The site on protein D2 isoform X3, from the whitefly Bemisia tabaci, posed a problem of mixed chemistry. Aromatic rings and prolines lay among acidic and basic side chains, largely on loops, so an antibody Fv had to cover greasy patches without stranding the charged and polar groups beside them.

The target sequence, possibly a single domain of the protein: MEPRWVTPIVMSPGRLFYGKIEYENHKEVAFGNDMSRWDTFDRPVKISYPAEPDAYYALIMTDPDCPSREIPTHREWQHWILVNIPGANWTQGFCLTEYIGILGYYEHAIHRYVFLLYKQPGKLKFTERVLDPRPVEMLRYKFSTRNFAKKYNFGDPLAVNFFMSEAVLKSTTAVV

The starting Fv: VH: EVKLEESGGGLVQPGGSMKLSCAASGFNFEDYKMDWVRQSPEKGLEWVAEIIDQDDPSAIHYAESVKGRFTVSRDDSKSSVYLQMNSLRAEDTGIYYCSGINFYYWGQGTLVTVSA VL: QVVLTQSPGIMSASPGEKVTITCSASSSVNWMYWFQQKPGTSPKLWIYSTNTLASGVPARFRGSGSGTSYSLTISRMEAEDAATYYCQQRAKGSVTFGGGTKLEIK

Every structure here, and every gain, loss or tie, was computed rather than measured. Binder residues are marked HC (heavy chain) or LC (light chain), and unmarked residues belong to the target. Numbering runs sequentially along each chain, not by an antibody scheme. Each variant was compared with the template, the best design up to that point.

At the outset, HC CDR-H1 and CDR-H2 met Arg37, Trp38 and Phe41, and HC CDR-H3 lay along Asp132 to Pro135. The light chain faced Arg43, Glu98 and the helix carrying Trp90 and Thr91.

## HC Y104A, HC Y105N and LC S49R

Of the two, the template and the variant with HC Y104A, HC Y105N and LC S49R, the template was predicted to bind far better. In CDR-H3, HC Tyr104 had rested against Asp132 and Pro133, and HC Tyr105 against Arg134. LC Ser49, in CDR-L2, had hydrogen-bonded to Arg43 and Glu98. The variant could not be placed reliably. Removing the rings and putting a positive charge near Arg43 were both plausible costs.

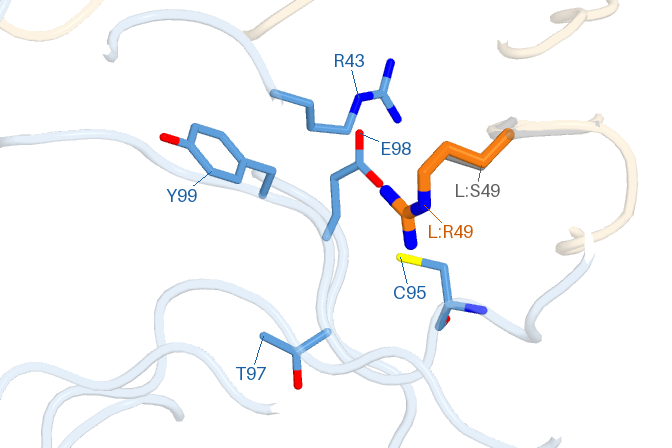
LC S49R near Arg43, Glu98 and Tyr99, with the variant laid onto the template's pose (old side chain gray, new one orange, target residues blue). These views use one predicted model apiece and draw its polar contacts as dashes; some don't hold up in repeat predictions, and the text doesn't count them.

## HC Y105G, LC N30V and LC T52I

The next variant combined HC Y105G, LC N30V and LC T52I, and was modelled as a much weaker binder. LC Asn30, in CDR-L1, had hydrogen-bonded to the Val45 backbone and touched Thr91, while LC Thr52, in CDR-L2, had leaned on Phe94. Valine's side chain cannot hydrogen-bond, and glycine at HC 105 left nothing to cover Arg134. No dependable pose emerged, and no single change could be blamed.

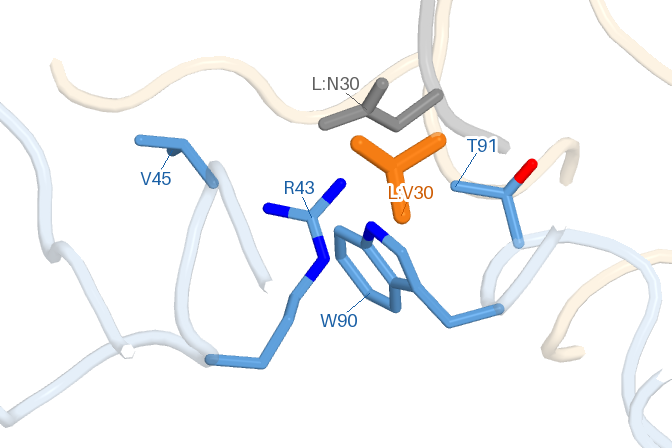
LC N30V beside Arg43, Val45, Trp90 and Thr91.

## HC Y32F, HC I101L and LC T52W

Were the binder to take on HC Y32F, HC I101L and LC T52W, the predicted result would be a loss of binding. The pose shifted. LC Trp52 left Phe94 for Arg43, Leu82, Thr91 and Cys95, and hydrogen-bonded to the Gly93 backbone. HC Phe32, in CDR-H1, traded Pro135 for Ile100 and Val136, and HC Leu101, in CDR-H3, kept only Pro133. HC Phe27 also slipped off Pro135, so the indole's new contacts may have come at that proline's expense.

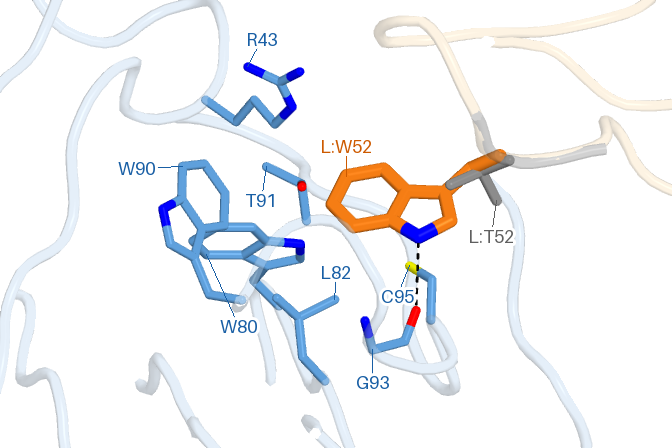
LC T52W among Arg43, Leu82, Thr91, Gly93 and Cys95, with the template laid onto the new pose.

## HC Q54D and LC T52S

Computationally, the binder carrying HC Q54D and LC T52S compared favorably with the template, and it took the template's place. HC 54, in CDR-H2, had no lasting contact as either glutamine or aspartate. LC Ser52, a methyl group smaller than threonine, only grazed Phe94 and Cys95. The contacts did not explain the gain.

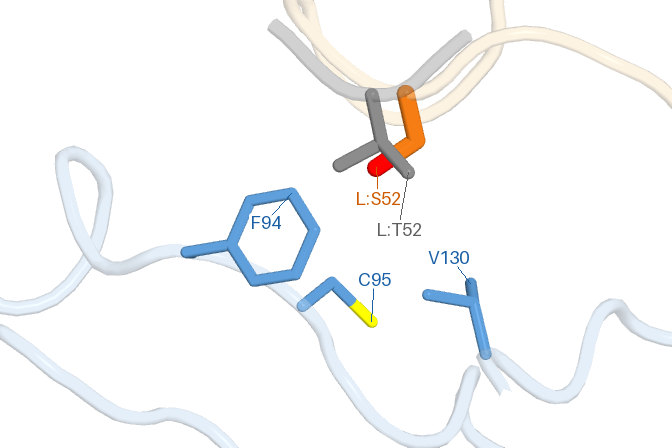
LC T52S near Phe94, Cys95 and Val130.

## HC Y105W

Per the model, HC Y105W probably lowered affinity. HC Tyr105 had lain against Arg134, whereas tryptophan only brushed Arg134 and Pro135. A hydrogen bond gained between LC Ser55 and Arg134 did not compensate. Aromatic faces suit arginine, but the larger ring apparently could not settle as tyrosine had.

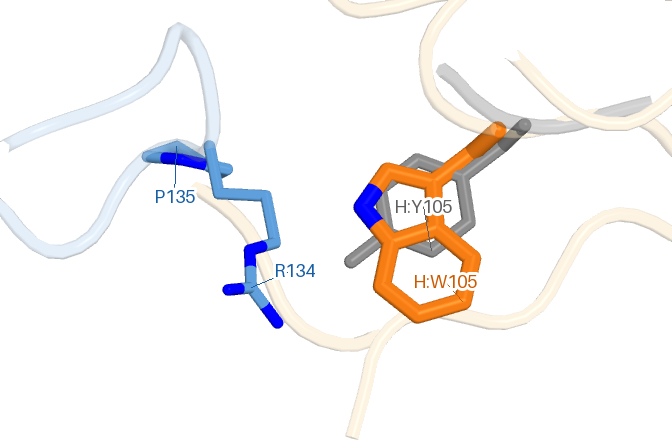
HC Y105W beside Arg134 and Pro135.

## LC N30H

Between the template and the LC N30H variant, the prediction favored the template by a wide margin. The hydrogen bond from LC Asn30 to the Val45 backbone and its contact with Thr91 gave way to no credible pose at all. Histidine can hydrogen-bond too, so the likelier trouble was the ring's size or geometry.

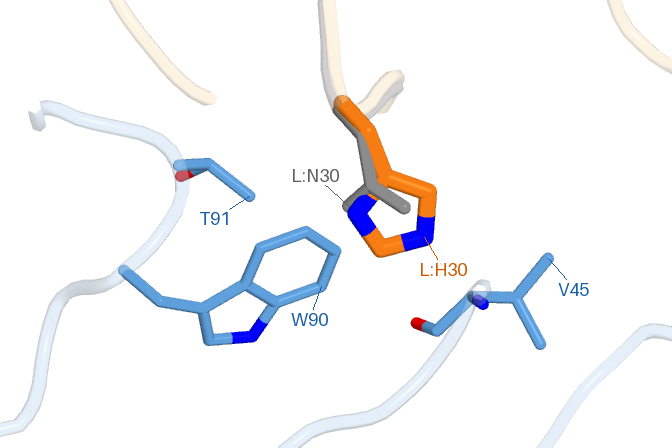
LC N30H near Val45, Trp90 and Thr91.

## LC N51S

The LC N51S variant came out as the weaker binder in the calculation. LC Asn51, in CDR-L2, had just skimmed Gln92, Gly93 and Phe94, and the shorter serine made no persistent contact. Either that light touch mattered or asparagine helped shape the loop.

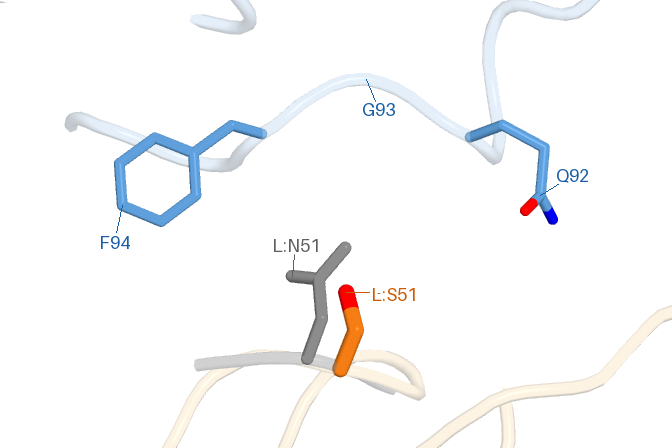
LC N51S facing Gln92, Gly93 and Phe94.

## HC Y104Q, LC Y48L and LC K92R

Adopting HC Y104Q, LC Y48L and LC K92R was expected to weaken binding. In CDR-L3, LC Arg92 kept the lysine's hydrogen bond to the Trp38 backbone and exchanged packing on Glu24 for a salt bridge with Asp42. LC Leu48, in the framework, still touched Glu98. HC Gln104, however, scarcely reached the Asp132 to Arg134 stretch that tyrosine had covered. That lost packing was a plausible cause, and the new salt bridge did not rescue the combination.

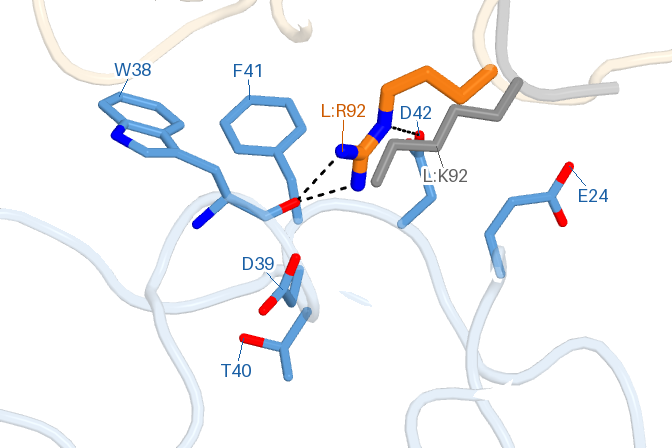
LC K92R near Glu24, Trp38 and Asp42.

## HC N102Y, LC S49W and LC A91K

With HC N102Y, LC S49W and LC A91K, the binder fared better computationally and became the template. HC Asn102, in CDR-H3, had touched only Pro133. Tyrosine added packing on Phe41 and Ile100 and hydrogen bonds to the backbones of Phe41 and Gly101, a good match for a greasy patch edged with exposed peptide groups. LC Trp49 gave up serine's hydrogen bonds to Arg43 and Glu98 and lay against Arg43 and Tyr99. LC Lys91, in CDR-L3, grazed Glu24, where alanine had made no regular contact.

The pose shifted too. HC Tyr32 gained a hydrogen bond to the Pro133 backbone, while the salt bridge from HC Asp31 to Arg37 and the bond from LC Asn30 to Val45 were lost. The new rings plausibly outweighed those losses, though neither was tested alone.

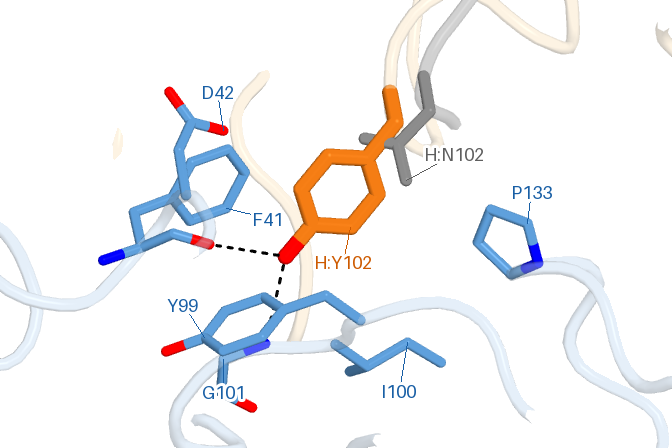
HC N102Y among Phe41, Ile100, Gly101 and Pro133.

## LC S55L

The model suggested that LC S55L left affinity about the same, so the template stayed. In CDR-L2, LC Ser55 had hardly touched Asp132 and Arg134, and leucine packed against Asp132. Elsewhere, HC Tyr32 lost its bond to Pro133 and HC Asp31 came near the like-charged Glu137, perhaps cancelling any benefit.

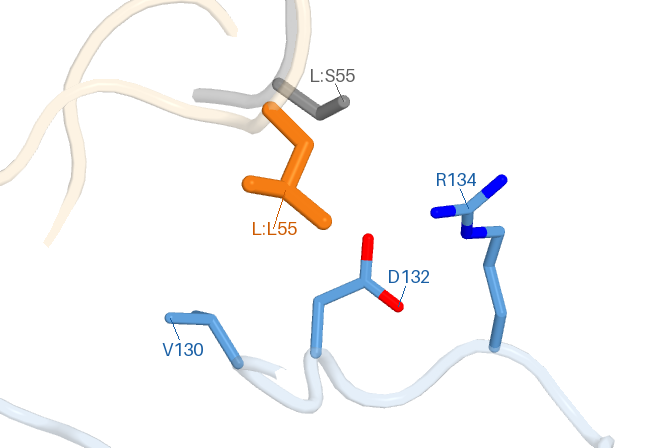
LC S55L near Val130, Asp132 and Arg134.

## HC I52V and HC Y102F

Set against the variant with HC I52V and HC Y102F, the template was by far the better predicted binder. HC Ile52, in CDR-H2, had packed against Arg37, Trp38 and Phe41, and valine shortened it by a carbon. Phenylalanine removed the hydroxyl of HC Tyr102, its side chain's means of bonding to the target backbone. Either small deletion might explain why no convincing pose remained.

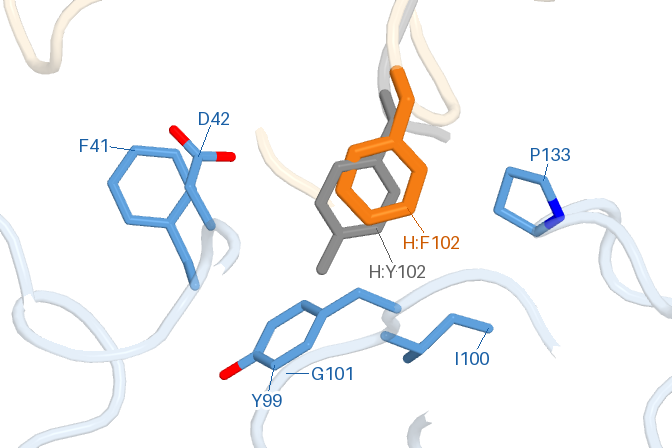
HC Y102F near Phe41, Ile100, Gly101 and Pro133.

## HC A59S, HC Y102L and LC R90L

Built with HC A59S, HC Y102L and LC R90L, this variant was computed to be much the weaker binder. HC Ala59, in CDR-H2, had touched Trp38, and LC Arg90, in CDR-L3, had lain at the edge of Glu24 and Asp42. Leucine at HC 102 offered neither ring nor hydroxyl, and at LC 90 it removed a positive charge near those acids. The pose was again uncertain, leaving the causes unresolved.

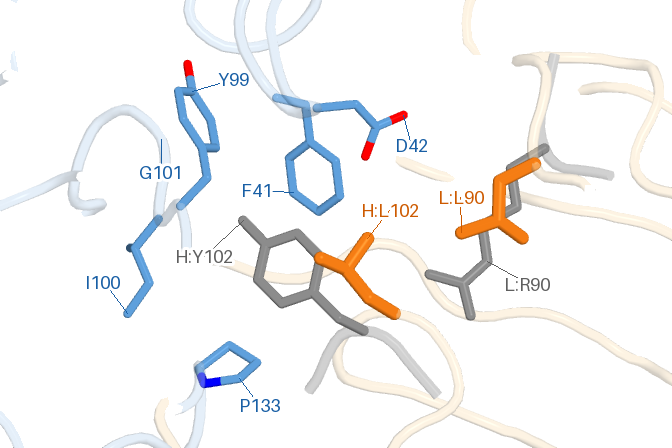
HC Y102L and LC R90L, with Phe41, Asp42, Ile100 and Pro133.

## HC I52P, HC Y102K and LC W49S

Introducing HC I52P, HC Y102K and LC W49S brought a large predicted loss of binding. In a shifted pose, HC Pro52 held only Trp38. HC Lys102 kept Pro133 and formed a salt bridge with Asp42, but lost the tyrosine's backbone bonds and its packing on Phe41 and Ile100. LC Ser49 recovered its hydrogen bonds to Arg43 and Glu98. Polar contacts seemed a poor exchange for the packing surrendered, notably around Phe41.

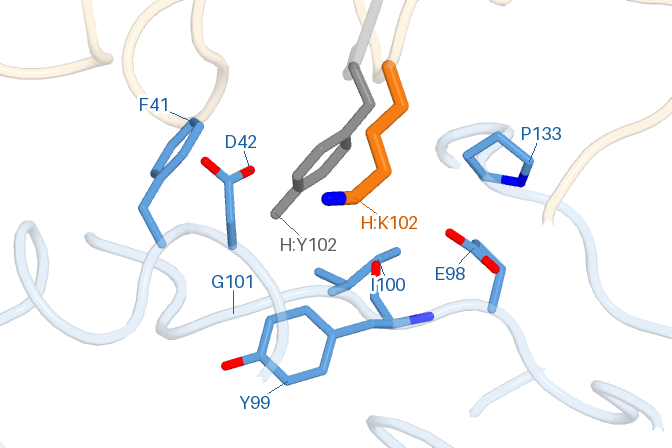
HC Y102K near Phe41, Asp42, Ile100 and Pro133.

## LC Y48R

In the calculation, the binder carrying LC Y48R outperformed the template and replaced it. At this framework position, tyrosine had simply rested against Glu98, whereas arginine formed a salt bridge with it. LC Lys92 gained a hydrogen bond to the Asp39 backbone, and HC Tyr32 lost its bond to Pro133. This lone change earned the credit, most likely by giving the carboxylate a complementary charge.

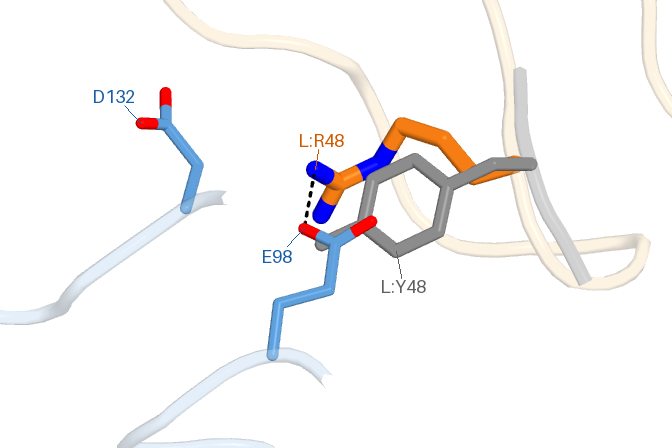
LC Y48R beside Glu98 and Asp132.

## HC Y102W, HC Y104V and LC N51Q

According to the model, HC Y102W, HC Y104V and LC N51Q probably lowered affinity sharply. HC Trp102 preserved the packing on Phe41, Ile100 and Pro133, but hydrogen-bonded to Asp42 instead of the Phe41 and Gly101 backbones. HC Val104 kept only Pro133, losing Asp132 and the tyrosine's hydrogen bond to Glu98. LC Gln51 reached the Thr91 backbone, where asparagine had merely skimmed Gln92. The new bonds apparently could not replace what the tyrosines had supplied.

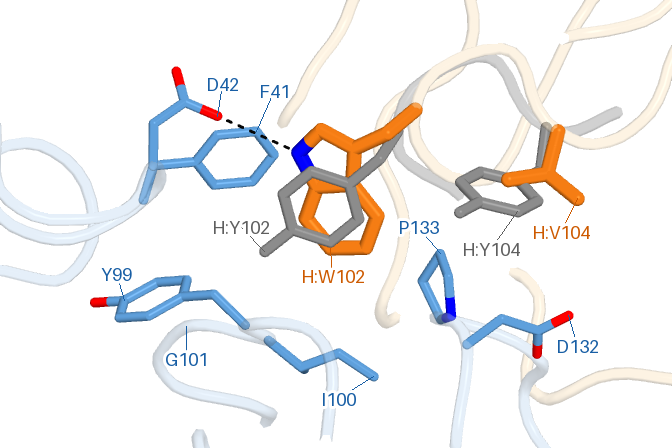
HC Y102W and HC Y104V among Phe41, Asp42, Gly101, Asp132 and Pro133.

## HC A59E, HC I101L and LC W31F

Of the template and the variant with HC A59E, HC I101L and LC W31F, the template had the better predicted affinity. HC Glu59 packed against Trp38, which alanine had by then only grazed. LC Phe31, in CDR-L1, retained tryptophan's partners, Arg43, Trp90 and Thr91, with a smaller ring. HC Leu101 kept Pro133 but lost Pro135, as did HC Val2, which may have loosened that end of the interface.

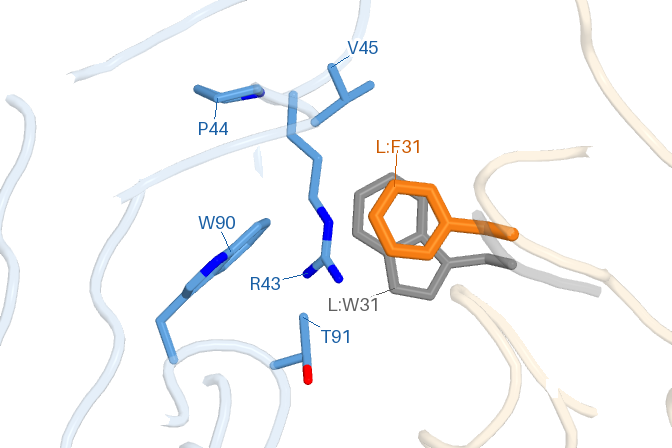
LC W31F near Arg43, Val45, Trp90 and Thr91.

## HC I101L and LC W31F

The variant with just HC I101L and LC W31F was also modelled as weaker than the template, so the preceding loss did not require HC A59E. LC Phe31 again kept the same partners, while HC Leu101 this time held Pro135 and lost Pro133. In every variant carrying it, leucine touched only one of the prolines that isoleucine had spanned. That suggested a role for isoleucine's branching, although the smaller LC ring could have contributed here.

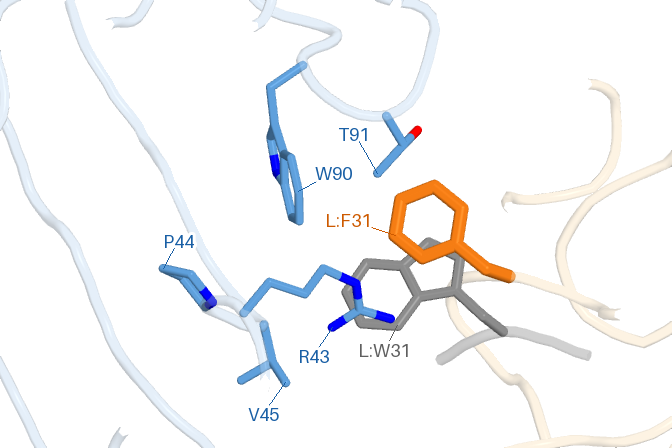
LC W31F with Arg43, Pro44, Trp90 and Thr91.

## What this target wants from a binder

The best design was the template established by LC Y48R, which also carried HC Q54D, HC N102Y, LC S49W, LC T52S and LC A91K. It had a confidently modelled interface and was predicted to bind far better than the starting Fv.

Its sequence: VH: EVKLEESGGGLVQPGGSMKLSCAASGFNFEDYKMDWVRQSPEKGLEWVAEIIDDDDPSAIHYAESVKGRFTVSRDDSKSSVYLQMNSLRAEDTGIYYCSGIYFYYWGQGTLVTVSA VL: QVVLTQSPGIMSASPGEKVTITCSASSSVNWMYWFQQKPGTSPKLWIRWTNSLASGVPARFRGSGSGTSYSLTISRMEAEDAATYYCQQRKKGSVTFGGGTKLEIK

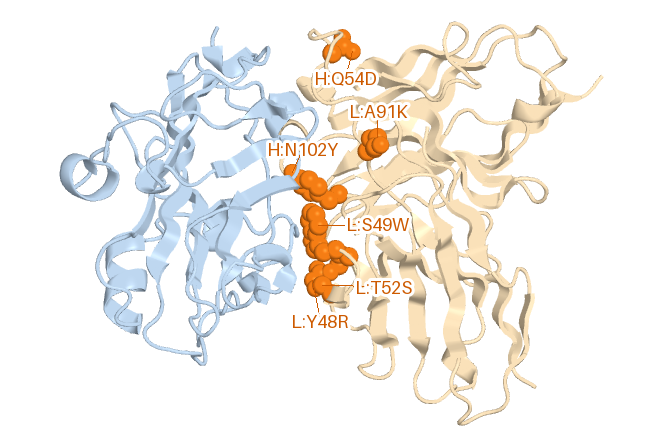
The final complex, with the target pale blue, the binder pale orange and the side chains that differ from the start as orange spheres.

The predictions favored a CDR-H3 that combined close packing with well-placed hydroxyls. HC Ile101 spanned Pro133 and Pro135, HC Tyr102 covered Phe41 and Ile100 while bonding to the target backbone, HC Tyr104 joined Glu98 to the Asp132 and Pro133 patch, and HC Tyr105 lay on Arg134. Nearby, HC Ile52 supplied hydrophobic bulk against Arg37, Trp38 and Phe41. On the light chain, the preference was for a positive charge at LC 48 opposite Glu98, broad rings at LC 31 and LC 49 against Arg43, asparagine at LC 30 and LC 51, and a small side chain at LC 52. Most of these preferences came from grouped changes, with direct evidence only for LC Arg48, LC Asn30, LC Asn51 and HC Tyr105.

The predictions argued against replacing the CDR-H3 tyrosines, even with other aromatics, and against trimming or rebranching the two isoleucines. They also gave no support to chasing Asp42, since every variant that gained a salt bridge or hydrogen bond there gave up other contacts and was computed to bind worse.